Our target is an HPP family protein from Pyxidicoccus: MQPIPQTRSIPGATPFDERPTERPAPNPCTVDEVMTRNVVTVPFDMPLQAVAELLLDCGISGAPVVDDAGRVLGLVSKTDLVRWQMDDGEDLDPRDVESGQSVEDATTAADVMTKGIVIVQAGTSLSEAAGVMARAGVHRVPVVDAAGMVVGLVTSMDFVRWVAGLP

Our starting binder is a nanobody of 118 residues: QVQLVQSGGGLVQAGGSLRLSCAASVRLSRIDVIGWYRQAPGKQRELVADINYLGRTNYADSGKGRFTISRDNAKNTVYLQMNRLKPEDTAVYYCHAVLLVVPRQEAWGQGTQVTVSS

The site runs from a loop stretch of the target, Asn38 to Pro47, onto a helix carrying Leu54, Asp57 and Cys58. The nanobody's CDR3 loop pairs backbone to backbone with target Val39 and Thr41, CDR2 sits by Pro43 to Pro47, and CDR1 faces the helix. Numbering is sequential along each chain and follows no antibody scheme. Nothing here is measured: structures and effects on binding are all computed.

The first trial puts leucine in place of Ser29 and glycine in place of Arg30, both in CDR1. This variant is predicted to underperform the running best, our starting design. Ser29 originally hydrogen-bonds to target Asp57, while Arg30 lies against target Leu54, Asp57 and Cys58. The variant has no reliable pose, and this trial cannot separate the two changes.

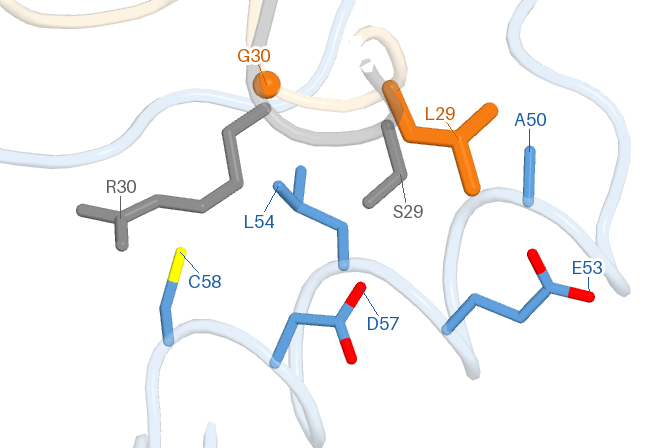
Leucine in place of Ser29 and glycine in place of Arg30 near target Leu54 and Asp57, with old side chains gray, new ones orange and target residues blue. The close-ups each come from a single predicted structure, whose polar contacts are dashed; a bond that most other predictions lack is treated as absent in the text.

With aspartate in place of Ser29, predicted affinity falls sharply. No dependable pose emerges, but we can infer a cause: the serine's partner, target Asp57, is negatively charged and would repel another carboxylate.

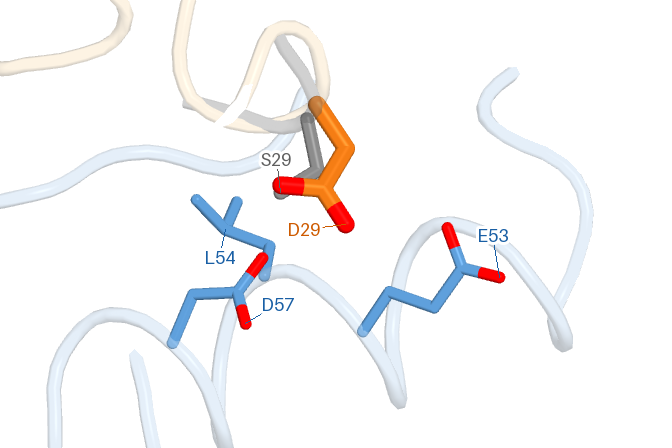
Aspartate in place of Ser29, overlaid on the earlier pose beside target Glu53, Leu54 and Asp57.

Next come phenylalanine in place of Tyr53, in CDR2, and glycine in place of Leu100, in CDR3. The binder is expected to be far looser than the running best. One change removes the hydroxyl that likely bonds to target Asp45, the other a side chain resting on target Pro43 and Leu54. The pose is uncertain, and either loss could matter.

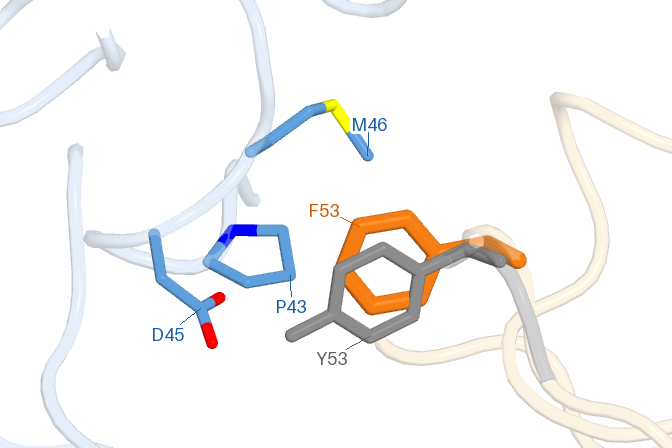
Phenylalanine in place of Tyr53, overlaid on the earlier pose beside target Pro43, Asp45 and Met46.

With glutamate in place of the binder's own Leu54, in CDR2, modelled recognition is much poorer. The leucine leans on target Pro47. The variant cannot be placed reliably, but a charge probably suits that nonpolar ring badly, especially with target Asp45 nearby.

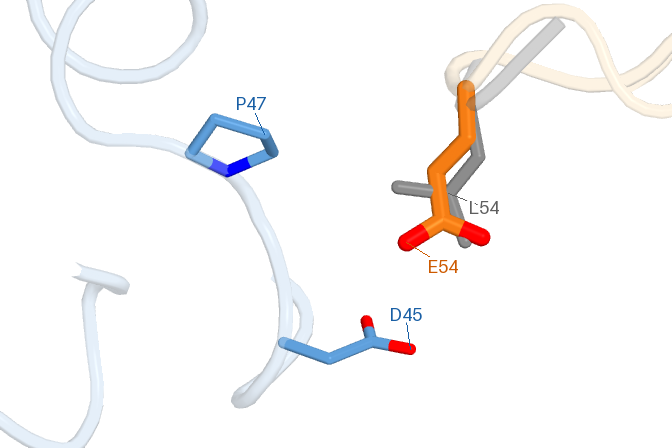
Glutamate in place of binder Leu54, overlaid on the earlier pose beside target Asp45 and Pro47.

Methionine in place of Val102, in CDR3, is predicted to make the nanobody a more potent binder. Both residues form a backbone hydrogen bond with target Val39 and touch Thr41, and here methionine loses valine's contact with target Val150. The contacts leave the gain unexplained. We carry Met102 forward.

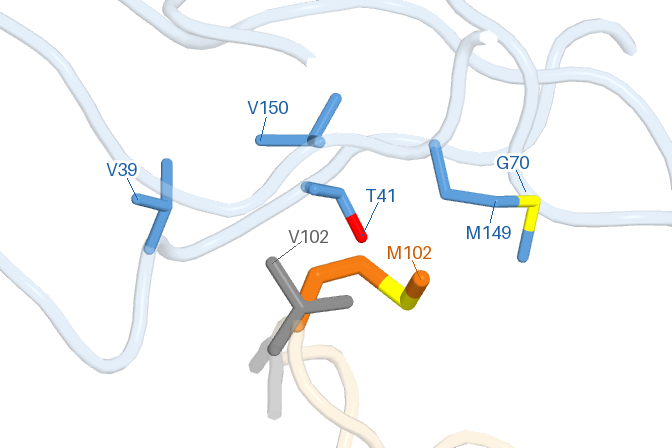
Methionine in place of Val102, with target Val39, Thr41, Gly70, Met149 and Val150.

Asparagine in place of Arg30 is computed to fall far short of the running best. Arginine stretches along target Leu54, Asp57 and Cys58, whereas asparagine hardly reaches them, and binder Leu100 also loses touch with target Leu54. Length seems to matter here, and perhaps positive charge too.

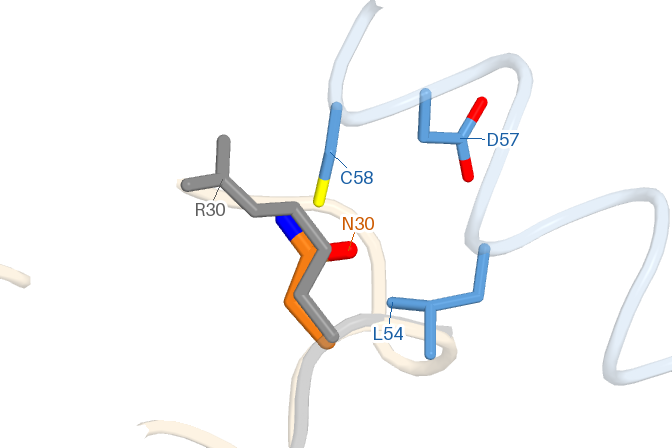
Asparagine in place of Arg30, with target Leu54, Asp57 and Cys58.

With phenylalanine in place of Leu100, predicted affinity decreases. The new residue keeps the backbone bond to target Thr41 and the contacts with Pro43 and Leu54, and adds Met46. However, binder Tyr53 loses its packing against target Asp45, and binder Val101 trades target Val40 for Asn38. The bulkier ring may unsettle its neighbours.

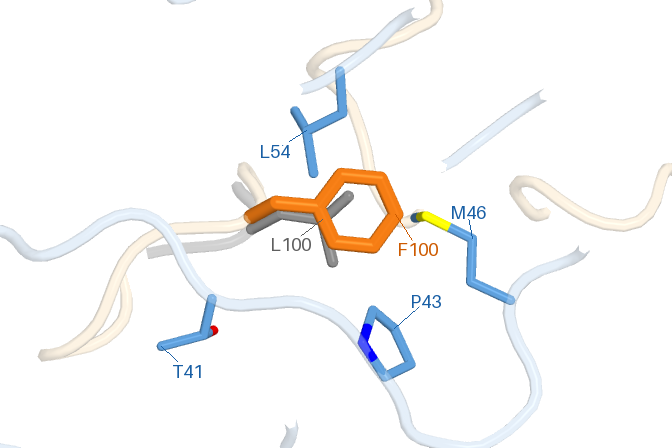
Phenylalanine in place of Leu100, with target Thr41, Pro43, Met46 and Leu54.

Aspartate in place of Ser29 returns, now alongside Met102. The modelled binder is much looser than the running best. Here the serine touches target Glu53 as well as bonding to Asp57. The variant has no trustworthy pose, but repulsion from these two acids is a plausible explanation.

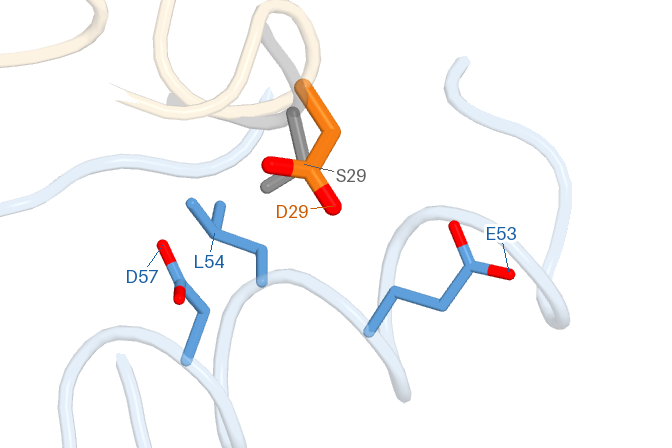
Aspartate in place of Ser29, with target Glu53, Leu54 and Asp57.

Now take arginine in place of Asp32, in CDR1, with methionine in place of binder Leu54. Predicted recognition is better. Asp32 has no lasting target contact, and arginine only grazes target Thr41 and Pro43. Methionine brushes target Asp45 and Pro47, where leucine rests on Pro47. Elsewhere, binder Leu100 gains target Met46 and binder Met102 gains target Gly70, while Arg30 stops packing against target Asp57. A more positive binder may suit this acidic site, but neither change can take the credit alone. Both carry forward.

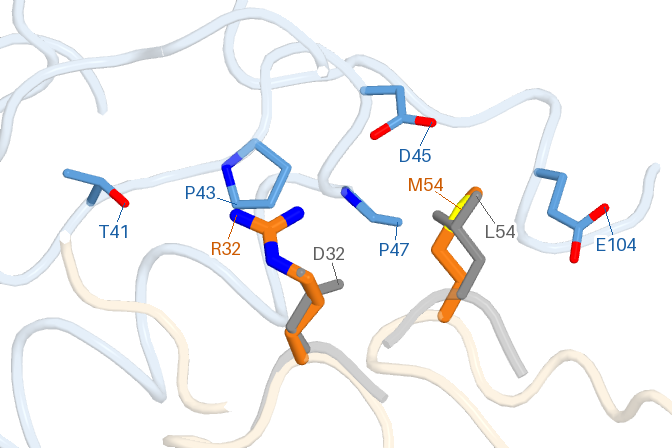
Arginine in place of Asp32 and methionine in place of binder Leu54, with target Thr41, Pro43, Asp45 and Pro47.

Arginine in place of Leu100 is expected to leave the binder far less potent. The leucine nestles among target Pro43, Met46 and Leu54, all nonpolar. With no reliable pose, we can only infer that burying a long, charged side chain there is costly.

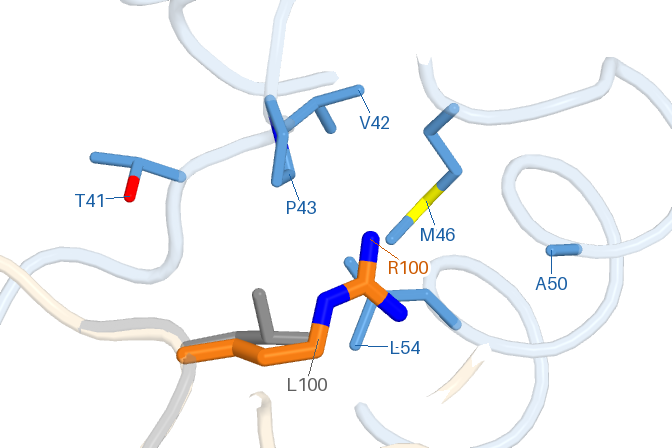
Arginine in place of Leu100, overlaid on the earlier pose beside target Thr41, Pro43, Met46 and Leu54.

Histidine in place of Tyr53 is predicted to underperform the running best by a wide margin. Like tyrosine, it touches target Pro43 and Met46 and hydrogen-bonds to Asp45, and binder Arg30 even gains a salt bridge to target Asp57. These contacts do not account for the drop.

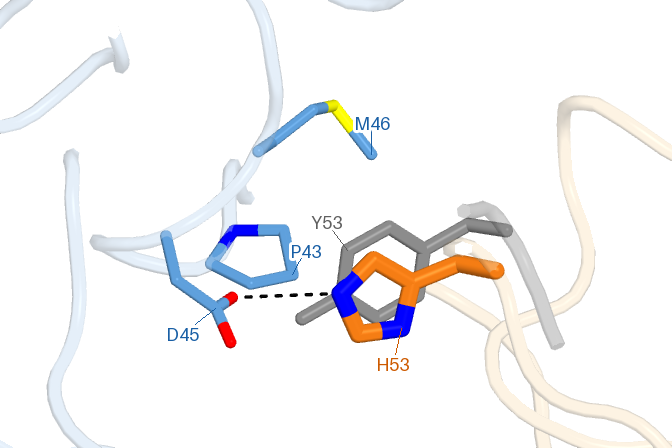
Histidine in place of Tyr53, with target Pro43, Asp45 and Met46.

With alanine in place of Ser29, computed affinity is roughly maintained. The hydrogen bond to target Asp57 goes, and alanine just skims target Glu53 and Leu54. Binder Arg30 now lies against Asp57 and forms a salt bridge with it, which may compensate. The running best keeps its serine.

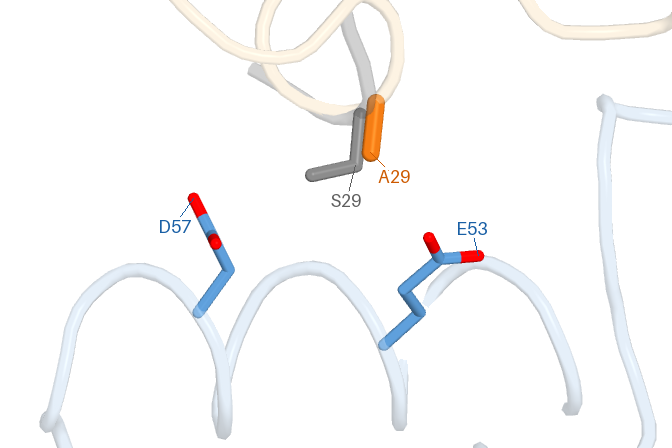
Alanine in place of Ser29, with target Glu53 and Asp57.

Phenylalanine in place of Tyr53, this time alone, gives a binder predicted to be looser. The ring still meets target Pro43 and Met46, but the hydrogen bond to Asp45 disappears. Since the two side chains differ only by a hydroxyl, that bond probably contributes.

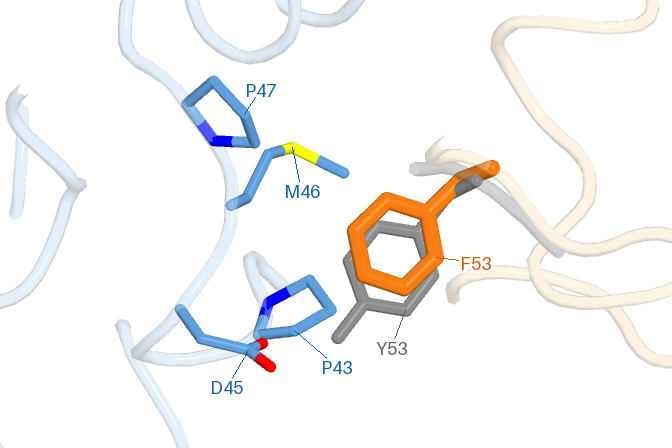
Phenylalanine in place of Tyr53, with target Pro43, Asp45, Met46 and Pro47.

With leucine in place of Ser29 as a single change, modelled recognition improves. Leucine gives up the hydrogen bond to target Asp57 and settles against Ala50, Glu53 and Leu54 on the helix. Binder Arg30 gains packing and a salt bridge with Asp57, and binder Pro103 reaches target Val151. Together these apparently outweigh the packing lost between binder Arg27 and Asp57, and between binder Leu100 and target Met46 and Leu54. We keep Leu29. Glycine now looks the likelier cause of the first trial's result, though the backgrounds differ.

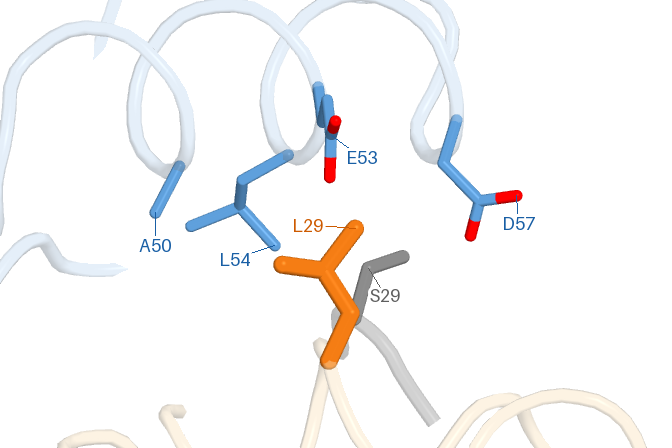
Leucine in place of Ser29, with target Ala50, Glu53, Leu54 and Asp57.

Valine in place of Tyr53 is computed to underperform the running best. Of tyrosine's partners, target Pro43, Asp45 and Met46, only Met46 remains. Binder Met54 also loses target Pro47, although Leu100 regains target Leu54. Valine seems too short to span this patch, and its side chain cannot hydrogen-bond.

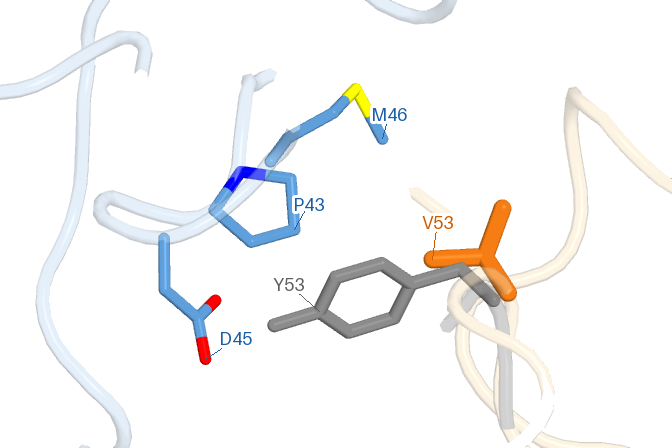
Valine in place of Tyr53, with target Pro43, Asp45 and Met46.

With isoleucine in place of Arg56, in CDR2, and glutamine in place of Met102, predicted affinity is about the same. Neither residue at 56 holds a target contact. Met102 by now touches target Thr41, Gly70, Met149 and Val150. Glutamine keeps the backbone bond to Val39, loses Met149, and adds hydrogen bonds to the backbones of Gly70 and Val150. That may be an even trade, though the paired change clouds it. Neither is kept.

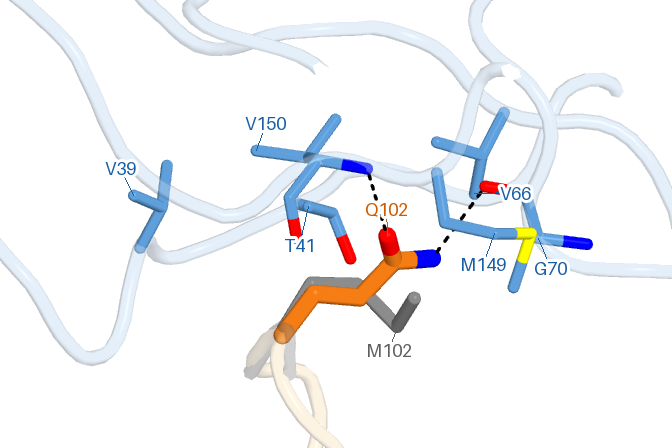
Glutamine in place of Met102, with target Val39, Thr41, Gly70, Met149 and Val150.

The overall best carries Leu29, Arg32, Met54 and Met102, and is predicted to bind far better than the start, with a confidently modelled interface: QVQLVQSGGGLVQAGGSLRLSCAASVRLLRIRVIGWYRQAPGKQRELVADINYMGRTNYADSGKGRFTISRDNAKNTVYLQMNRLKPEDTAVYYCHAVLLVMPRQEAWGQGTQVTVSS

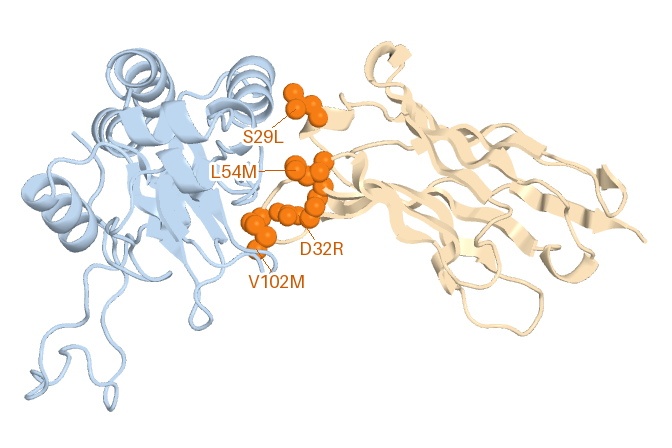
The final complex, with the target pale blue, the binder pale orange and side chains that differ from the start as orange spheres.

So what does this target want? At its helix, the predictions favor a nonpolar leucine at binder position 29, with Arg27 and Arg30 forming salt bridges to target Asp57. At binder position 53 they favor tyrosine, whose ring covers target Pro43 and Met46 while its hydroxyl reaches Asp45. Binder Arg32 and Met54 are favored as a pair.

In CDR3, the favored design keeps its backbone bonds to target Val39 and Thr41, with a medium-sized nonpolar leucine at 100 and a long, flexible side chain at 102, methionine or possibly glutamine. The predictions argue against acids at binder positions 29 and 54, a shorter side chain at 30, histidine, phenylalanine or valine at 53, and an aromatic ring or positive charge at 100.